How a Small Helical Binder Meets a Phage Tail Protein

Our target was a phage tail protein from Ruthenibacterium, possibly one domain of it. Every structure and every binding outcome in this talk was computed; nothing was measured at the bench, so whether any of these designs really binds is unknown.

The target sequence: MFLNHLNAVEYGVRLLKGWSVKRGSTGASAVKSRMSAAFNVMGSEVSLKTITLPVTIKGRDQHEAAARLSAWEAALAGGKVELQLPDGFLYDAYLKSCGEPSYDLPWLISNTYVLEGVQRGPLLSLKAQPDVPFTVKGTAPRIGCRIAATVPDGADSFSMAGVTFTGVAAGDMLCIDGLTIRVLVNGAPGLQKCDIIEWPYLKPGLNTVPGDSAMTVDYYPIYY

The starting binder: SELLDELRRLGEEGKRLLKEEPDQDLEESADSIFKFVRDLEKNPEKLDDETERSRVKVIAQYFGQELAEEAERRRRRRRRQ

The predicted pose of the binder on its target:
Amino acid sequence: MFLNHLNAVEYGVRLLKGWSVKRGSTGASAVKSRMSAAFNVMGSEVSLKTITLPVTIKGRDQHEAAARLSAWEAALAGGKVELQLPDGFLYDAYLKSCGEPSYDLPWLISNTYVLEGVQRGPLLSLKAQPDVPFTVKGTAPRIGCRIAATVPDGADSFSMAGVTFTGVAAGDMLCIDGLTIRVLVNGAPGLQKCDIIEWPYLKPGLNTVPGDSAMTVDYYPIYY
Amino acid sequence: SELLDELRRLGEEGKRLLKEEPDQDLEESADSIFKFVRDLEKNPEKLDDETERSRVKVIAQYFGQELAEEAERRRRRRRRQ
């Protein structure tokens, strides 16, 4: 198990048998309101998972075990966390409840934590040609994405993903970032240069994206 | 009780691994487990309490994981020779 890219053993923590990931509510929740703007693109149809983590926390003695417990719980409670679980998925999650710790031996503590979050894969990147199908991983009905392209020679406007940019020049790097909900031109805010009404999203399986030239598409596979 | 029998079995496996190859961390864990088993043998009524049964299950899972990891590390070393 990894927490925010660190192996849980760095905290003296091991995952016990009986950990689980269960389908939670698909409606509005306090956790959904705390998620990044990218989850707002996915809409209320995204399935949050309820994650139950029974763990042990080990120290060399009682003092170290208690200190490790404190550090572990602070890391879990510090906002949105990334979990990598033995099922091979990543989870963007928030701590929902914390059990009562038990000293099973003087140097061995156990506790159970419940989190809510989104099940995903790692960030995937691909090159997409206009209107040429490409395959998208995941099972959620709407999957947020980031689409980028460079304005071709001789152009002063550019369209991609149903969005038109004007007042741009050849060589400008355009980005419609549906993962962080921003529009960039050459890395600077560019919302005033485009007519975006709706953030782009992908669906499981075959997708096409319209555009004036080749595009880069980045997304996290999201699992229902 | 079946929980105490499981913990005894894990203790015997720990002894077997320590006889094959000494390991200080494993020996310290095994000593703690044997002390805990002896206490339960002298006070078997503690296992009538659900909290104590849960504690025994956690200790057994932890120690079982430690034994399995050590056995796997030893197996990988032997394959590399």

The starting design was an 81-residue helical minibinder, and in the model it sat mostly on its fourth helix. There, the binder's R55 hydrogen-bonded to the backbone of target D104, and V58 and I59 packed nearby, with I59 against D104 and L105. Q61 lay on L16 and K17. Y62 covered R14, T56, K58, W107 and L108, and hydrogen-bonded to K58. Q65 reached the backbone of L15, and E69 formed a salt bridge with R14. From helix 2, S32 touched W107. Each trial changed the working design, meaning the best one so far.

1. The first mutation was I59A, on helix 4, where isoleucine had packed on the target's D104 and L105. The thing to know about I59A is that it was predicted to weaken the interaction with the target, and by a large margin. The binder settled in a different pose, and A59 kept no lasting contact. Alanine probably offered too little nonpolar bulk to hold this spot. The working design stayed as it was.

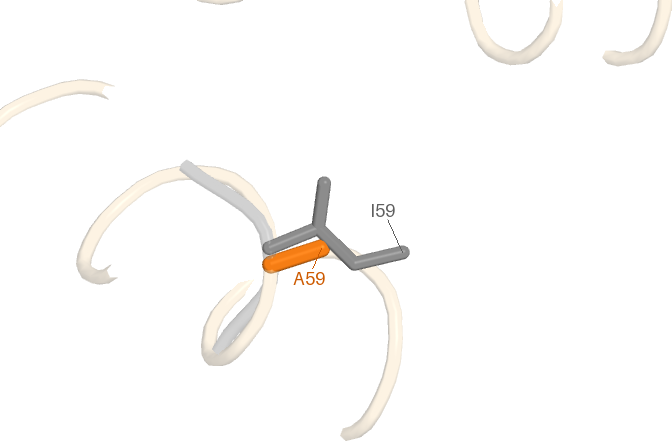
Close-up of I59A, with the old side chain gray, the new one orange and target residues blue wherever close enough to draw; here none is. The close-ups each come from a single predicted structure, whose polar contacts are dashed; some don't hold up in repeat predictions, and the text doesn't count them.

2. Next came a pair, R55Y/Q61E. R55 had held the backbone of target D104, and Q61 had rested on L16 and K17. The predicted consequence for complex formation was a large loss. The model could not place the variant reliably, so it showed no trustworthy new contacts, and the pair alone could not say which mutation did the harm. The starting design carried on.

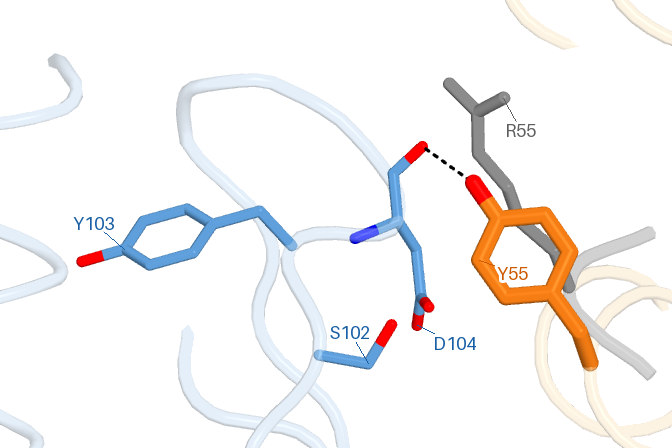
Close-up of R55Y from the double mutant, with target residues S102, Y103 and D104.

3. Trial 3 took R55Y by itself, again replacing the arginine that reached D104. It was predicted to come out far behind the working design. Once more there was no dependable placement for Y55. So R55Y was damaging without any help from position 61, probably because tyrosine lacks the positive charge that suits acidic D104. R55 was kept.

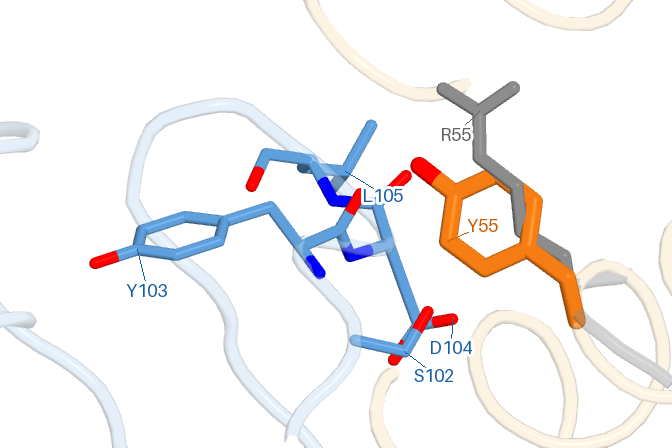
Close-up of R55Y alone, laid onto the earlier design's pose, with target residues S102, Y103, D104 and L105.

4. We returned to position 59 with I59R, swapping the isoleucine on D104 and L105 for a long, charged side chain. When I59R was introduced, the complex was predicted to be weaker, a plain drop rather than a large one. The pose changed again, and R59 found no lasting contact. Size alone evidently did not rescue this position; a charged group is probably a poor match for the nonpolar side chain of L105. I59 stayed.

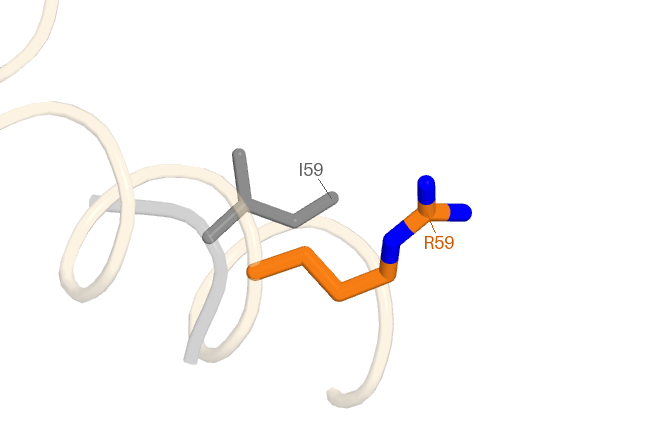
Close-up of I59R, with the old binder laid onto the new pose; no target residue is close enough to be drawn.

5. Trial 5 was R55E/V58E, two acids on helix 4. R55 had held D104, while V58 had packed on L16, D104 and S110. With the working design as the baseline, the pair was predicted to lower affinity for the target greatly. No reliable pose emerged. Two negative charges near acidic D104 would be expected to repel it, though the pair could not divide the blame. Neither mutation was carried forward.

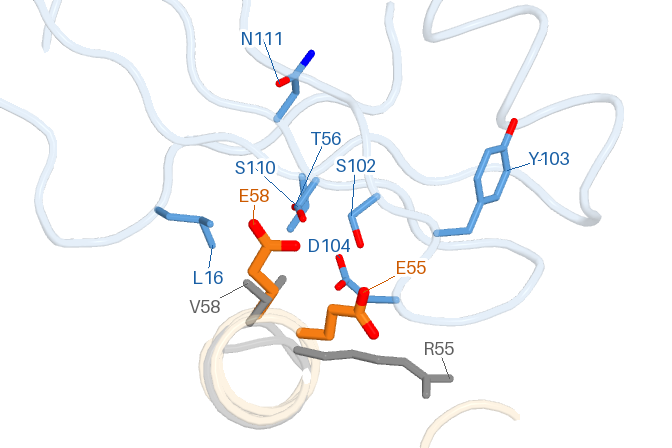
Close-up of V58E and R55E, laid onto the earlier design's pose, with target residues L16, T56, S102, Y103, D104, S110 and N111.

6. R55I came next, putting a nonpolar side chain where arginine had bonded to the backbone of D104. The R55I variant was predicted to lose a great deal of affinity for the target. I55 could not be placed with any certainty. Isoleucine has neither a charge nor a hydrogen-bonding group to offer here, which probably explains the loss. Arginine remained in the working design.

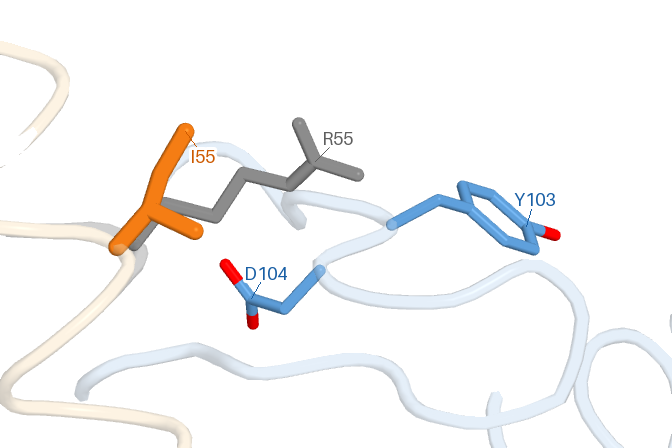
Close-up of R55I, laid onto the earlier design's pose, with target residues Y103 and D104.

7. Trial 7 joined Q61I to E69R. Q61 had lain across L16 and K17, and E69 had paired with the target's R14. The thing to know about Q61I/E69R is that it was predicted to weaken the interaction severely. The model gave no believable arrangement for either new residue. Placing arginine opposite R14 swaps attraction for repulsion, a likely contributor, but the share owed to Q61I remained open. Both original residues were retained.

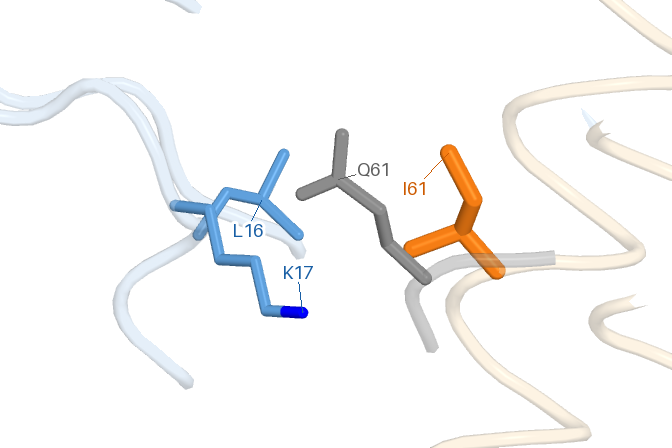
Close-up of Q61I, laid onto the earlier design's pose, with target residues L16 and K17.

8. The last visit to position 55 was R55D, a short acid in place of the arginine on D104. Its predicted consequence for complex formation was, again, a large loss. D55 had no reliable placement. Tyrosine, isoleucine and aspartate had now each failed alone in the predictions, and what they shared was the missing positive charge. R55 stayed.

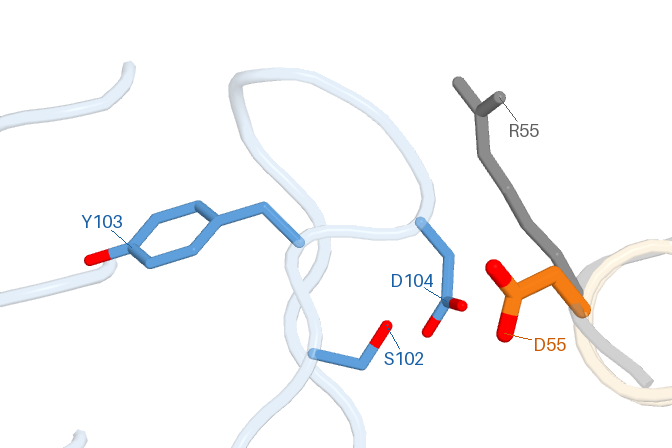
Close-up of R55D, laid onto the earlier design's pose, with target residues S102, Y103 and D104.

9. D23N moved to a loop. D23 had no lasting contact with the target, and the mutation simply removed its negative charge. D23N was predicted to come out ahead of the working design, a plain improvement. N23 did not touch the target either. Elsewhere, the binder's S29 gained packing on W107, while Y62 lost its hydrogen bond to K58. Those contacts don't explain the gain. N23 was carried forward.

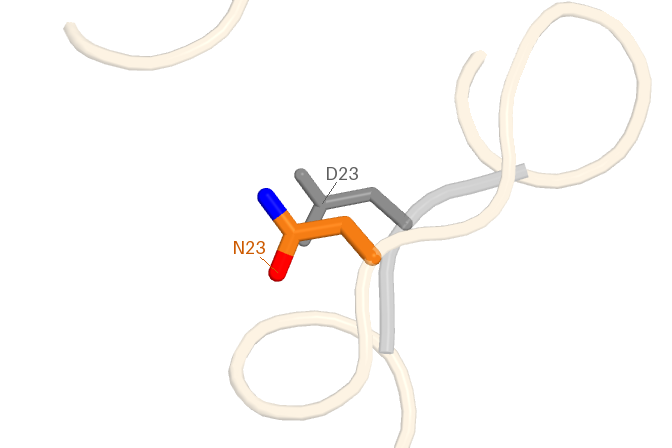
Close-up of D23N; no target residue is close enough to be drawn.

10. Onto that design went Q65N/E69R. Q65 had bonded to the backbone of target L15, and E69 had formed the salt bridge with R14. When the pair was introduced, the complex was predicted to be weaker. N65 lost its contact, and R69 now packed on R14, like charge against like. S29 also left W107, and Y62 left T56. The lost hydrogen bond and the charge clash both fit the result, but they could not be separated. The working design kept Q65 and E69.

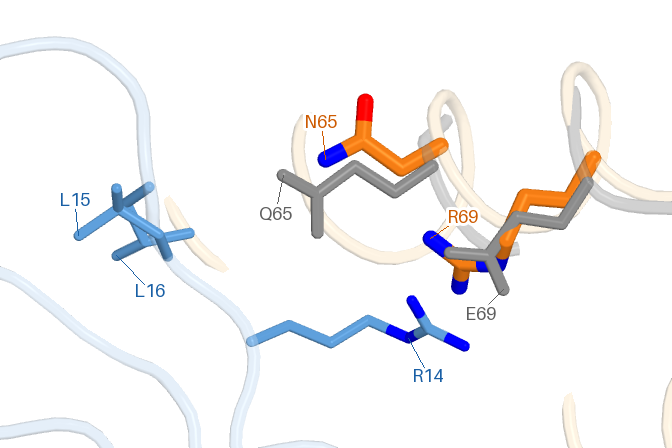
Close-up of E69R and Q65N, with target residues R14, L15 and L16.

11. Trial 11 was S32G/Y62F. S32 had hydrogen-bonded to W107 and packed on it; Y62 had packed on T56, K58, W107 and L108. With the working design as the baseline, the pair was predicted to raise affinity for the target. G32 made only slight contact with W107, while F62 kept all of Y62's packing and added R14. S29 and E66 both picked up K58, and E69 packed on R14. An aromatic ring without a hydroxyl seems to suit this patch, though the pair didn't isolate its effect. Both mutations were carried forward.

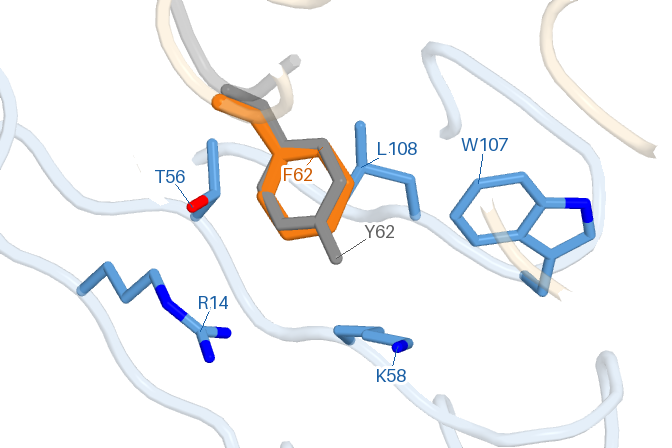
Close-up of Y62F, with target residues R14, T56, K58, W107 and L108.

12. D25W/I33W put two large aromatics on helix 2. D25 had a salt bridge with K58, and I33 only grazed L105 and W107. The double variant was predicted to lose much of its affinity for the target. The pose shifted, neither tryptophan held a lasting contact, and R55 lost its bond to D104. R8 and E12 gained new packing, evidently not enough to compensate. Extra bulk may have displaced the binder, but the pair leaves each mutation's share unknown. D25 and I33 stayed.

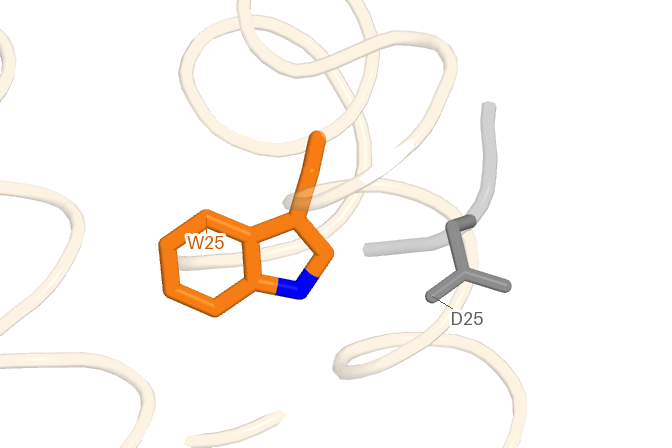
Close-up of D25W, with the old binder laid onto the new pose; no target residue is close enough to be drawn.

13. S29M followed, on helix 2, where serine had hydrogen-bonded to the target's K58. The thing to know about S29M is that it was predicted to weaken the interaction. M29 still packed on K58, but the hydrogen bond was gone, as were E66's salt bridge with K58 and the packing of F62 and E69 on R14. A nonpolar side chain is probably a poor substitute for a polar one beside this lysine. S29 was kept.

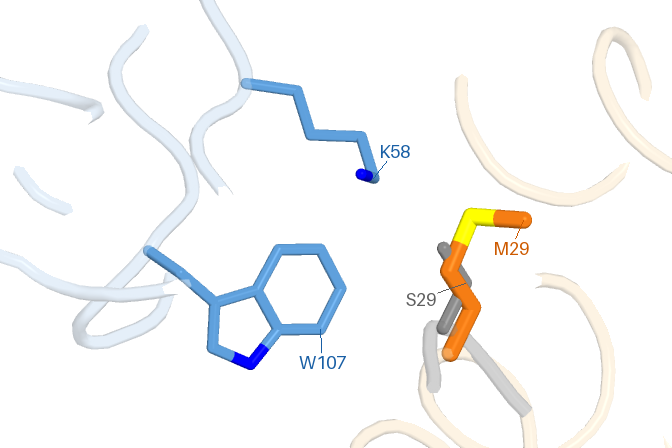
Close-up of S29M, with target residues K58 and W107.

14. Q61D gave position 61 a trial of its own. Q61 had packed on L16 and K17. The predicted consequence for complex formation was a gain. D61 kept that packing and added a hydrogen bond to the backbone of K17. V58 regained L16, while E69 lost its packing on R14. A negative charge beside K17, together with the new bond, plausibly accounts for the improvement. D61 joined the working design.

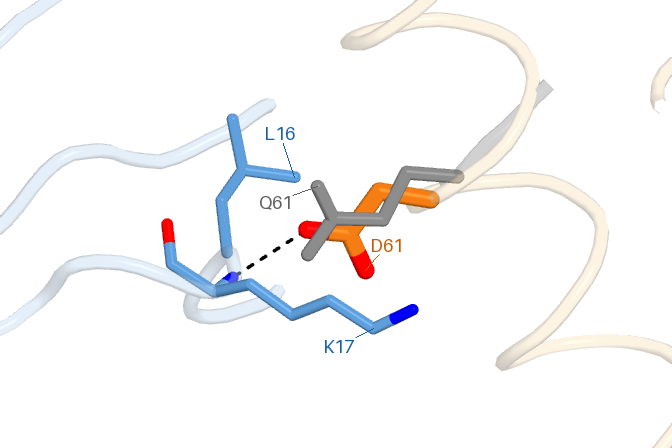
Close-up of Q61D, with target residues L16 and K17.

15. D61S then replaced that aspartate, with its packing on L16 and K17 and its bond to K17's backbone, by a small neutral residue. D61S was predicted to come out behind the working design. S61 only skimmed L16 and K17, and the hydrogen bond disappeared. D25 regained K58 and E66 reached R14, yet the balance was still unfavorable. Serine's smaller size and lack of charge probably both mattered. D61 stayed.

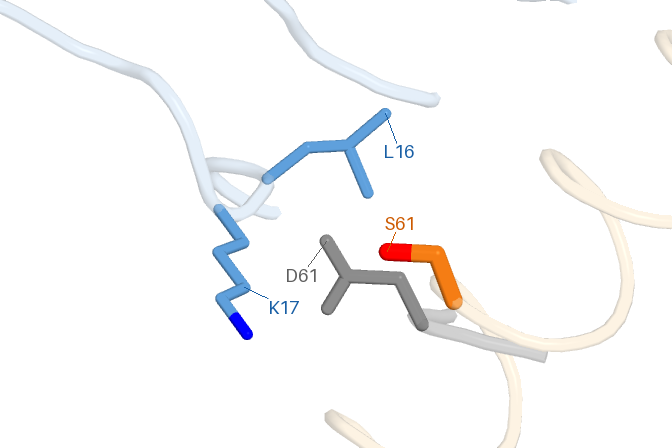
Close-up of D61S, with target residues L16 and K17.

16. G32S restored the serine of the starting design at a position where glycine made only faint contact with L105 and W107. When it was introduced, the complex was predicted to be no different. S32 recovered its hydrogen bond and packing on W107, and E66 gained a salt bridge with R14, but these contacts brought no predicted advantage. Perhaps polar contact with W107 counts for little here. G32 was retained.

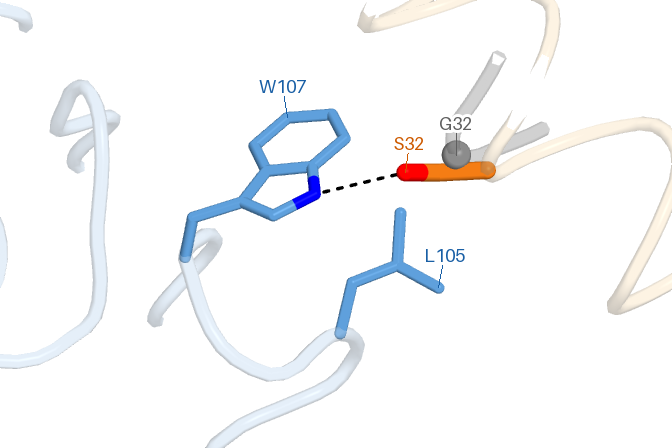
Close-up of G32S, with target residues L105 and W107.

The overall best was therefore the design from trial 14, carrying D23N, S32G, Y62F and Q61D. It was predicted to bind far better than the starting design.

The final binder: SELLDELRRLGEEGKRLLKEEPNQDLEESADGIFKFVRDLEKNPEKLDDETERSRVKVIADFFGQELAEEAERRRRRRRRQ

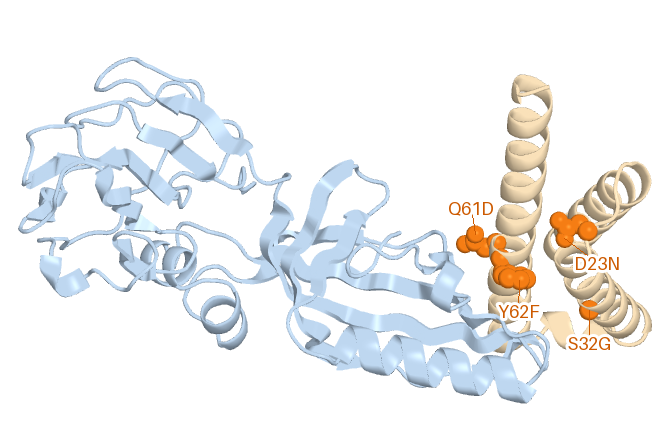
The whole final complex, with the target pale blue, the binder pale orange, and the side chains that differ from the start shown as orange spheres.

So what does this target want from a binder? The predictions favor a fourth helix that does most of the work. Position 55 should stay arginine, facing D104; every replacement tried there was predicted to be far worse. Position 59 wants a bulky nonpolar side chain against L105, neither trimmed to alanine nor charged.

Position 61 favors aspartate beside L16 and K17, ahead of glutamine or serine. Glutamate and isoleucine were tried there only alongside other mutations, so they remain unjudged. Position 62 wants an aromatic ring over K58, W107 and L108. Phenylalanine looks preferable to tyrosine, especially since the accompanying change at 32 made no predicted difference when reversed later, but that is indirect evidence.

Near R14, keep the acid at 69 and avoid arginine; near L15, keep glutamine at 65. Both pieces of advice rest on combined mutations. On helix 2, a small polar serine at 29 suits K58 better than methionine, and paired tryptophans at 25 and 33 are best avoided. Finally, D23N is a reminder that a mutation can be predicted to help without touching the target, for reasons the contacts don't reveal.